Side-chain changes in a minibinder against a bacterial mRNA interferase

The target is a bacterial mRNA interferase, or possibly one domain of it, with the sequence: MVKPNQGDIYWVKFGHSGNSGPSGKRPAVVIQNNLLNNSNINTTVVALLTSNRKLASVPGNIQFKKGIANLPKTSVVVVSQMATVDKLRLLEKIGTLNREKTEEVIEGCRKVISLKIFS

Its binding site consists largely of loops, with parts of strands and helices, and mixes nonpolar residues with polar and basic ones. The binder, a helical protein of 90 residues, starts as: SEEEEEEELKKIKEEAIKYFFKILERAVKLYKKTGSEDVFLYAQTAASIIDKLDESEELEEAKEIIKDGTKILEAILKKIEKEEEEEAKQ

Modelled complex:
């Protein structure tokens, strides 16, 4: 079983289409903390990447140019697209974001989760 | 037929994505002006719908995404409009 690290980018298998094509796999950034990632828990949490660069203008989303973390295309993290996935659905590792870029992704996700701070 | 469904899917996706991008562009501009968290949610929701629709390969799935997405965006917009009305009264 793969034990990912926060900031890793993987090809992740999603969904079950009725066709046998390669559809249903997307790049995603691991956002779950490493205490849980390195444990026996079967799941991790990811944020999806898209090649639709028009989504880079959306507040909270983060664009990474082709080559960053070994990405094959310029990609945008869509921070509202968080998913819990079985670690077995983590296919090939593409690369890893540095700490600064990882924190940018986490901050975008945090804003989606916590739009208002109670007082 | 399968060919007819694929053509309908392509047309519906193109039309809907164009529509949601217009909403997204307006939301981004409004967020830059206001910093409103409801406008942030509006923009992020539109982006999520576009991303899901881009990845959809099934006609019925795409129709569901459009239907649900429109409903959610309308609800958020009503909240934003109430905020604007309350601010205009002050």
């Amino acid at each position: 079983m793969v034990k990912p690290n926060q900031g890793d980018i993987y090809w992740v298998k999603f969904g079950h289409s009725g066709n046998s094509g390669p559809s249903g796999k997307r790049p995603a950034v691991v956002i779950q903390n490493n205490l849980l990632n390195n444990s026996n828990i079967n799941t991790t949490v990811v944020a999806l990447l898209t090649s639709n660069r028009k989504l880079a203008s959306v507040p909270g989303n983060i664009q990474f140019k082709k080559g960053i973390a070994n990405l094959p295309k310029t990609s945008v993290v869509v921070v509202s697209q968080m998913a819990t996935v079985d670690k077995l659905r983590l296919l090939e590792k593409i690369g890893t974001l540095n700490r600064e870029k990882t924190e940018e992704v986490i901050e975008g996700c945090r804003k989606v989760i916590s739009l208002k701070i109670f007082s | 037929s399968e060919e007819e469904e694929e053509e309908e899917l392509k047309k519906i996706k193109e039309e809907a994505i164009k529509y949601f991008f217009k909403i997204l562009e307006r939301a981004v501009k409004l967020y830059k002006k206001t910093g409103s968290e409801d406008v942030f949610l509006y923009a992020q929701t539109a982006a999520s719908i576009i991303d899901k629709l881009d990845e959809s390969e099934e006609l019925e799935e795409a129709k569901e995404i459009i239907k649900d997405g429109t409903k959610i965006l309308e609800a958020i917009l009503k909240k934003i409009e109430k905020e604007e009305e309350e601010e205009a009264k002050q």

All structures and outcomes here are computed predictions, and experiments might show something different. Each variant is made from and compared with the baseline, meaning the best design so far.

As a result of A47P/D51A, much of the predicted affinity is lost. In the binder's second helix, A47 rests on target V58, while D51 forms a salt bridge with target R26 and hydrogen bonds with T50 and Q81. The variant cannot be placed reliably on the target. Proline may distort the helix, and alanine cannot supply those polar bonds.

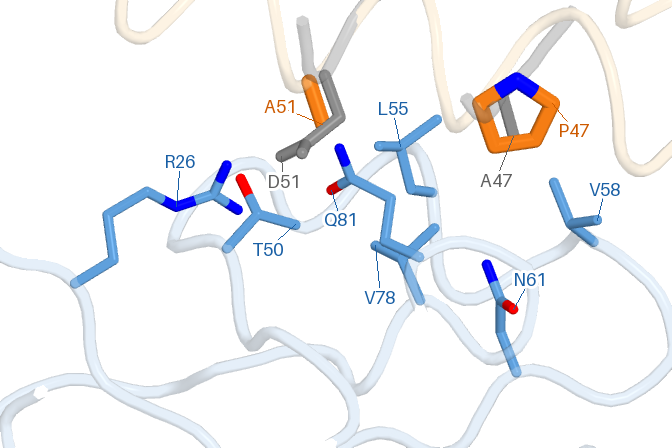
Binder mutations A47P/D51A near target R26, V58 and Q81, with old side chains in gray, new ones in orange and target residues in blue. The close-ups each come from a single predicted structure, whose polar contacts are dashed; only those that persist from model to model count as bonds in the text.

Predicted binding after E37V/D51I is far weaker. Binder E37, early in the second helix, lies against target L115 and K116 and bonds to the K116 backbone. With both acids replaced by branched hydrocarbons, no dependable complex emerges, perhaps because neither new side chain can form hydrogen bonds.

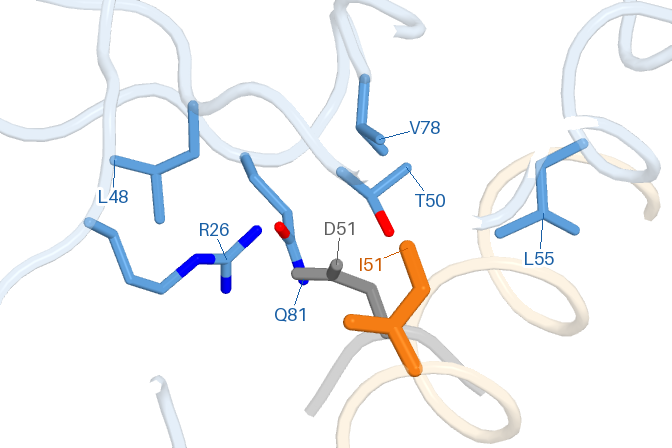
Binder D51I beside target R26, T50 and Q81.

The binder next receives E37F/L41F, and the computed outcome is a decline in binding. F37 trades the glutamate's contacts for packing on target I117, while F41 loses the leucine's contact with target L115 and finds no steady partner. Added nonpolar bulk does not appear to give a better fit here.

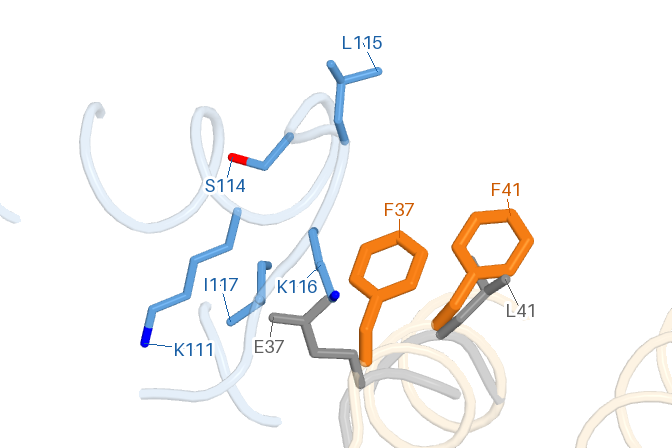
Binder E37F/L41F with target L115, K116 and I117.

The Y31W/Q44L variant is predicted to be a much worse binder than the baseline. Y31, in the binder's first helix, touches target P59. Q44, in the second, packs among target V58, S80 and V112 and hydrogen bonds to N61, S80 and the backbone of P59 and S80. The variant's placement is uncertain. Leucine cannot reproduce that network, though tryptophan's bulk may also contribute.

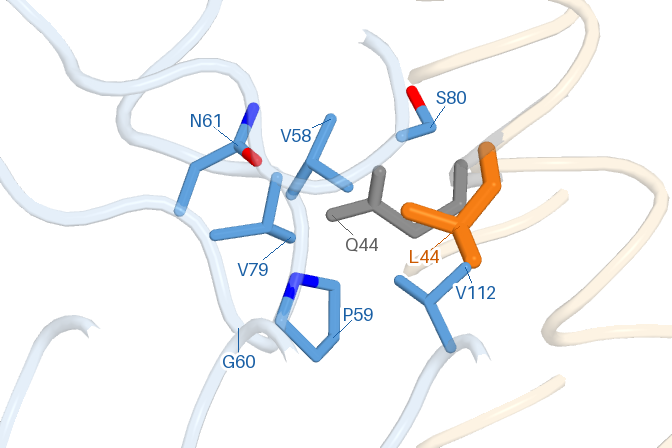
Binder Q44L among target P59, N61 and S80.

Following F21W/F40S, the target is expected to be bound far less well. Binder F21, in the first helix, lies on target K54 and L55, and F40, in the second, covers target P59, G60, K111, V112 and L115. No reliable arrangement is found. Serine is plausibly too small and polar for that patch, but its effect is not isolated.

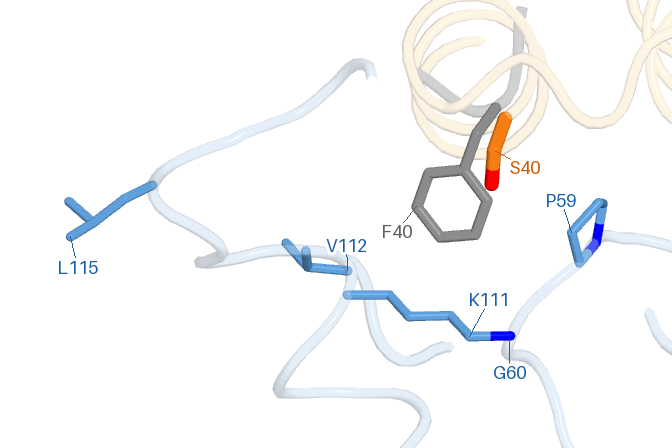
Binder F40S facing target P59, V112 and L115.

With F21N/D51T, modelled affinity falls steeply, and the bound geometry is unresolved. The binder gives up both the ring that meets target K54 and L55 and the charge that pairs with target R26. Either loss could matter.

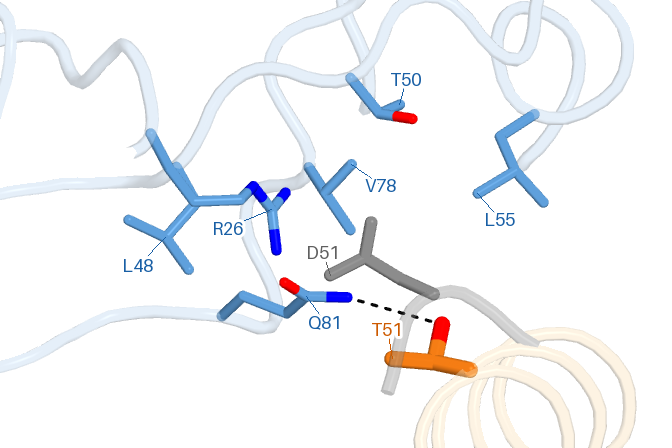
Binder D51T near target R26, T50 and Q81.

Binding after Q44I/K52S is predicted to be much weaker. The mutations remove the binder's Q44 amide and shorten K52, which lies against target Q81, leaving no trustworthy complex. Since isoleucine fares as leucine does, position 44 may need hydrogen bonding as well as packing.

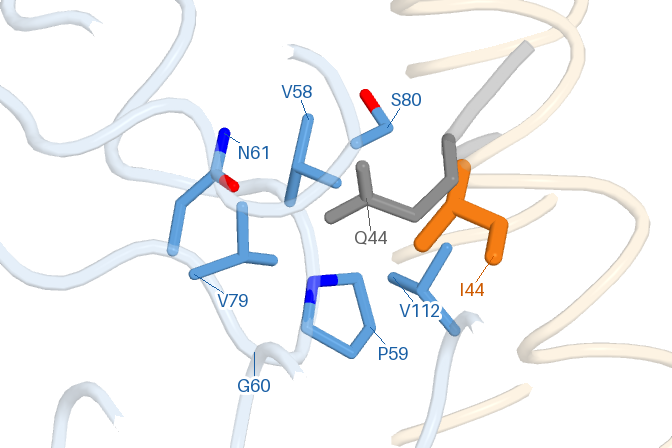
Binder Q44I among target V58, N61 and S80.

When E37F/S48E is introduced, computed binding declines sharply and no clear docking remains. Binder E37 again loses the group that bonds to target K116, while S48, in the same helix, originally just grazes target S80 and Q81. E37F does less harm alongside L41F, which suggests that glutamate fits poorly at position 48.

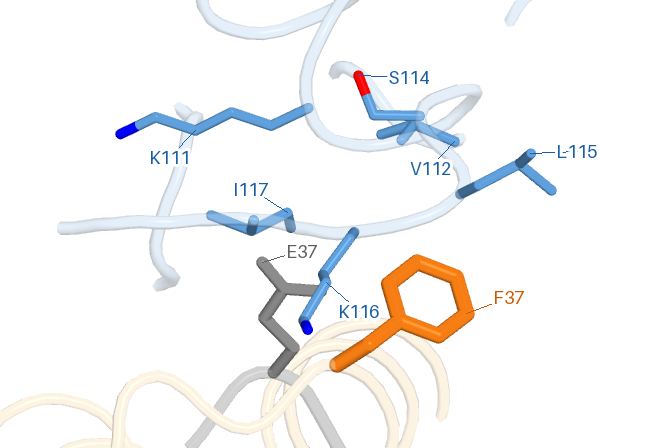
Binder E37F beside target L115, K116 and I117.

The F21E/K52E variant is predicted to bind about as well as the baseline, which is retained. Binder E21 loses the contact with target L55 but still packs on K54 and gains a salt bridge to it, while binder E52 only brushes target Q81. The new charge pair may offset the lost packing.

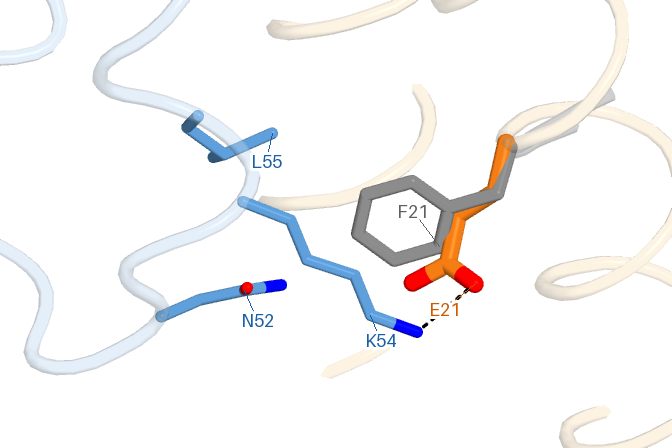
Binder F21E with target N52, K54 and L55.

Following E6K/F21E, expected binding is again about the same, and the baseline stays. Binder position 6, in the first helix, has no lasting target contact with either side chain. E21 again pairs with target K54, while binder L41 leaves target L115 and binder Q44 loses some contacts with target S80. An aromatic ring at position 21 thus appears dispensable.

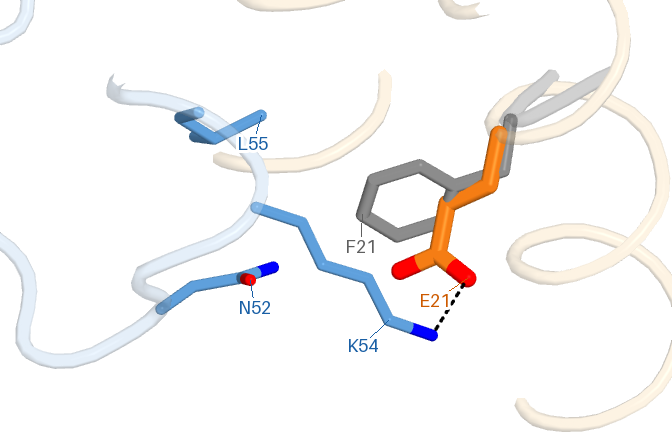
Binder F21E next to target K54 and L55.

As a result of F21G/D51N, predicted affinity drops greatly, with no credible binding mode. Asparagine keeps roughly the shape of binder D51 but lacks its charge, which points to the salt bridge with target R26. However, glycine also removes the side chain facing target K54 and may loosen the first helix.

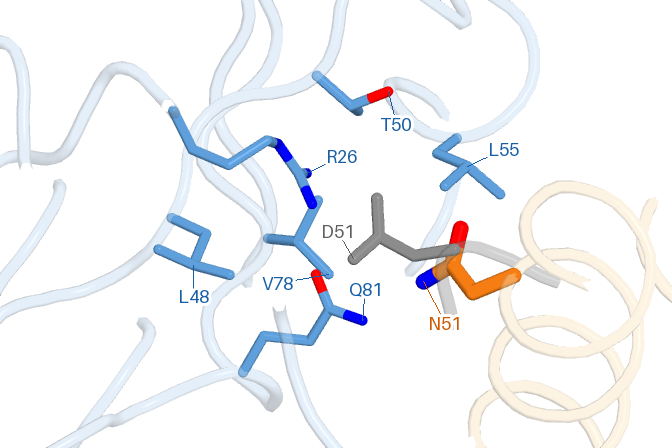
Binder D51N facing target R26, T50 and Q81.

Modelled binding after Y31F/E57D is stronger, and this variant becomes the baseline. Binder F31 keeps target P59 and adds F118, suggesting that a ring without a hydroxyl suits these nonpolar neighbours. Binder position 57, in a loop, merely shifts a glancing contact from target N19 to G18. Elsewhere, binder E37 and F40 gain packing on target I117, while the E37 bond to target K116 and the L41 contact with target L115 disappear. The contacts favor Y31F as the explanation, without isolating it.

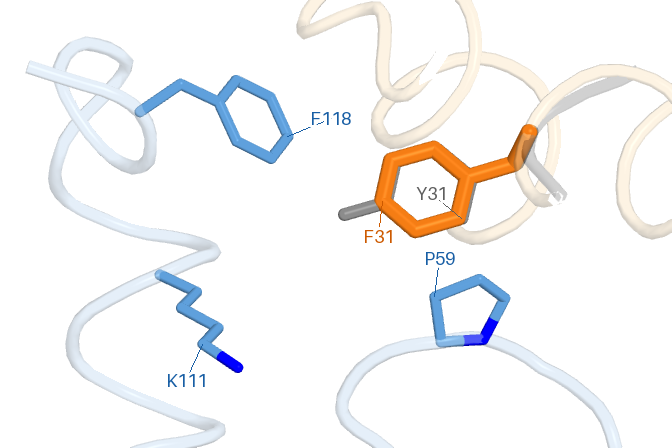
Binder Y31F with target P59, K111 and F118.

The new baseline receives D51L/E61D, and the outcome is a large predicted decline with no settled complex. Binder E61, in the third helix, hardly reaches target N19, so the loss of the D51 bonds to target R26 and Q81 is the likelier cause.

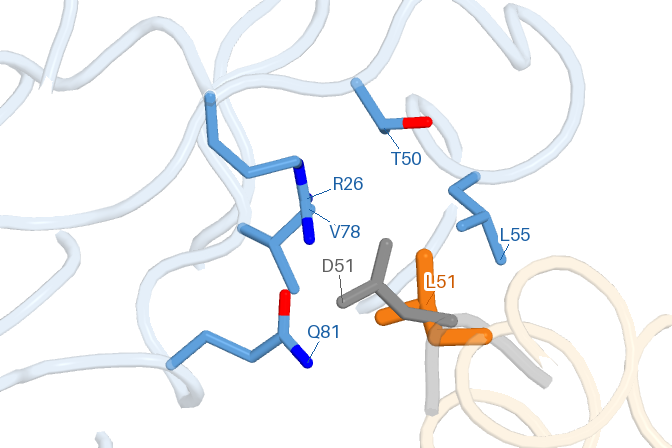
Binder D51L near target R26, V78 and Q81.

The F31L/D51E variant is modelled as a far worse binder, and its position on the target is uncertain. Glutamate preserves the charge of binder D51, but its extra length may misalign it with target R26 and Q81. Leucine also removes the ring lying on target P59 and F118.

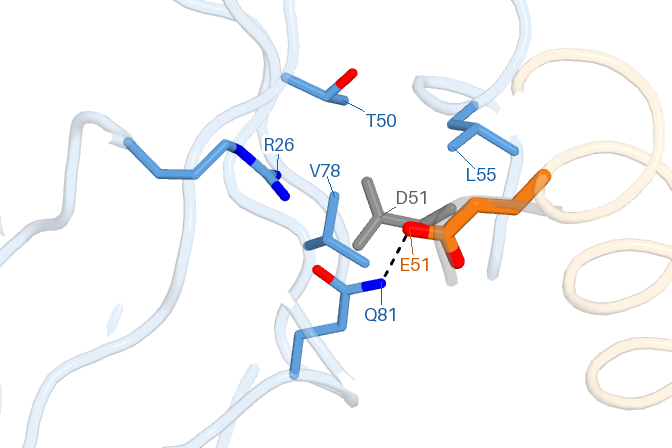
Binder D51E beside target R26, T50 and Q81.

Following F21D/S48Q, the target is expected to be bound better, and both mutations are carried forward. Binder D21 exchanges packing on target K54 and L55 for a salt bridge with K54. Where serine scarcely reached the target, Q48 bonds to the backbone of target S80 and packs on Q81. The earlier variants with an acid at position 21 were neutral, so glutamine's longer reach may supply the gain.

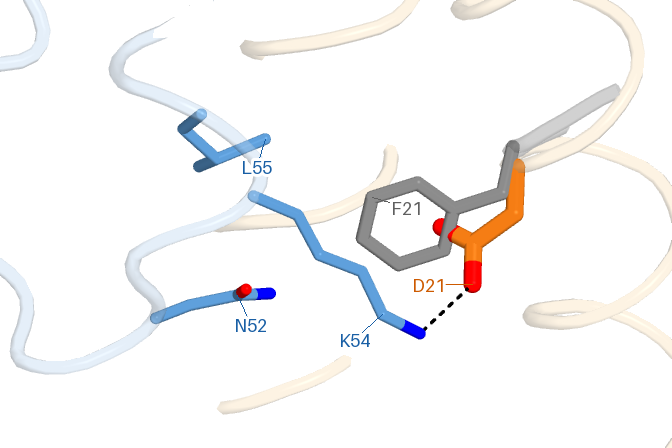
Binder F21D with target N52, K54 and L55.

With I50M/E55D, much of the computed affinity is lost, and no reliable complex is obtained. Late in the second helix, binder I50 sits on target L55, while binder E55 packs on target R26 and bonds to the backbone of target G21. Flexible methionine may pack less snugly, or the shorter aspartate may fail to reach.

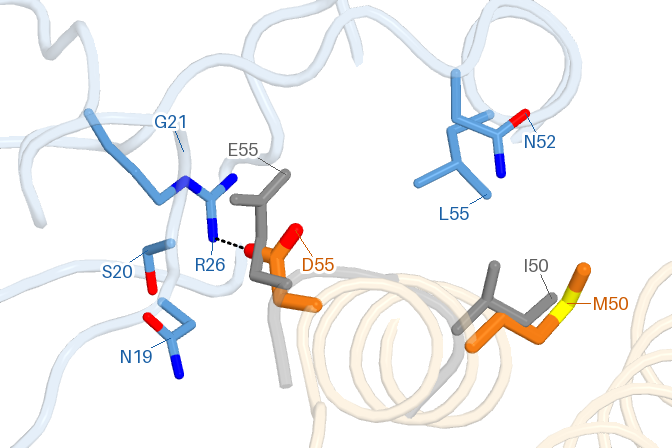
Binder I50M/E55D near target G21, R26 and L55.

Predicted binding after E37D/E55Y is stronger, making this the baseline. Binder E37 by now only skims target L115, whereas D37 packs on target I117 and bonds to the backbone of I117 and F118. Binder Y55 spreads across target N19, G21 and R26, with a backbone-to-backbone hydrogen bond to G21. Both a better-placed acid and a broad ring could contribute.

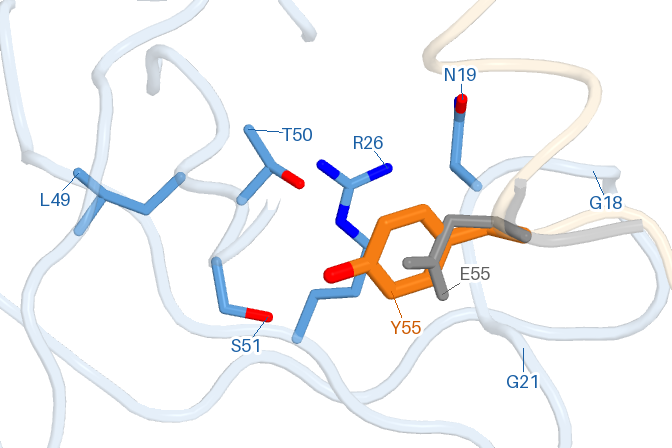
Binder E55Y against target N19, G21 and R26.

Introducing D51W/E61N brings a severe decline in modelled binding, without a dependable placement. In the baseline, binder D51 packs on target V78 besides bonding to R26 and Q81, while binder E61 has only marginal contact with target S17 and G18. Tryptophan probably crowds the site as well as removing the charge.

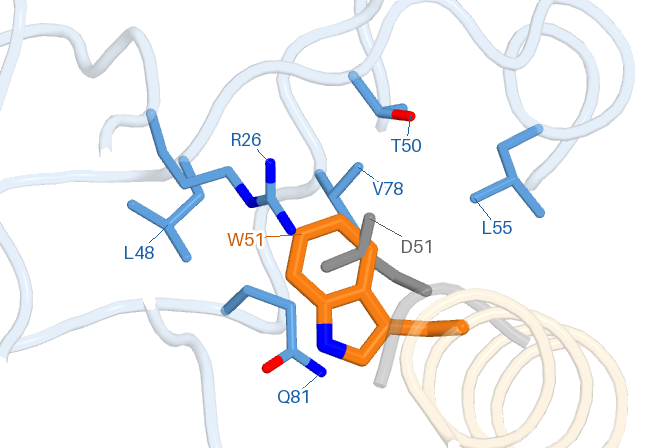
Binder D51W among target R26, V78 and Q81.

The Q48T/K52L variant is predicted to be a much worse binder than the baseline. Binder T48 hydrogen bonds to target S80 but lacks glutamine's backbone bond and its packing on S80 and Q81, and binder L52 all but loses Q81. Contacts of binder V28 with target V58 and binder F40 with target G60 also vanish, suggesting that the shorter side chains unsettle the wider interface.

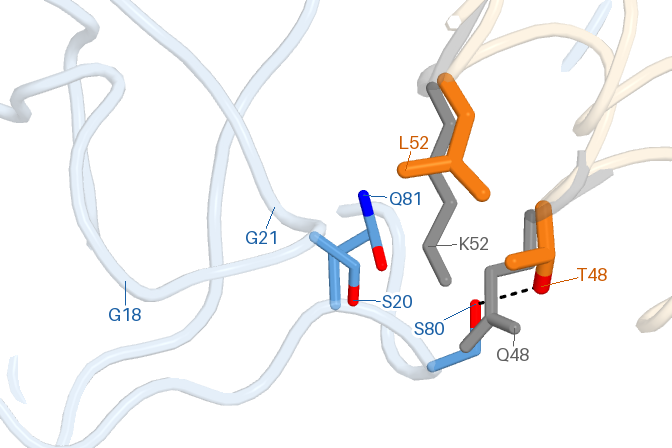
Binder Q48T/K52L beside target S80 and Q81.

The best design overall carries F21D/Y31F/E37D/S48Q/E55Y/E57D and is predicted to bind far better than the start, with a confidently modelled interface. Its sequence is: SEEEEEEELKKIKEEAIKYFDKILERAVKLFKKTGSDDVFLYAQTAAQIIDKLDYSDELEEAKEIIKDGTKILEAILKKIEKEEEEEAKQ

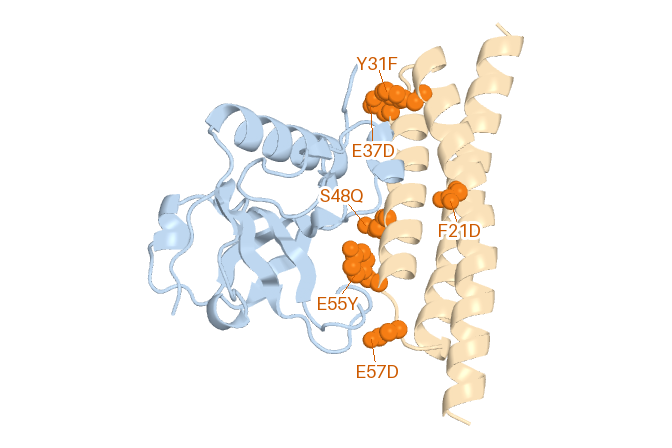
The final complex, with the target in pale blue, the binder in pale orange and side chains that differ from the start as orange spheres.

Against this target, the predictions favor an interface carried mainly by the binder's second helix, although paired mutations make each preference an inference. Nonpolar binder residues cover the nonpolar surface: F31 and F40 on target P59 and F118, L24, V28 and A47 on target V58, and I50 on target L55. Polar positions appear to need the proper length as well as chemistry. The favored binder residues are Q44 for target P59, N61 and S80, Q48 and K52 around target S80 and Q81, and D51 for target R26 and Q81. At the edges, they are D37 for the backbone of target I117 and F118, and Y55 against the loop around target G21, while position 21 accepts an acid facing target K54.

The predictions argue against replacing binder D51, even with asparagine or glutamate. They also disfavor variants with a hydrocarbon side chain at 44, serine at 40, proline at 47, glutamate or threonine at 48, phenylalanine at 37, or methionine at 50 together with aspartate at 55.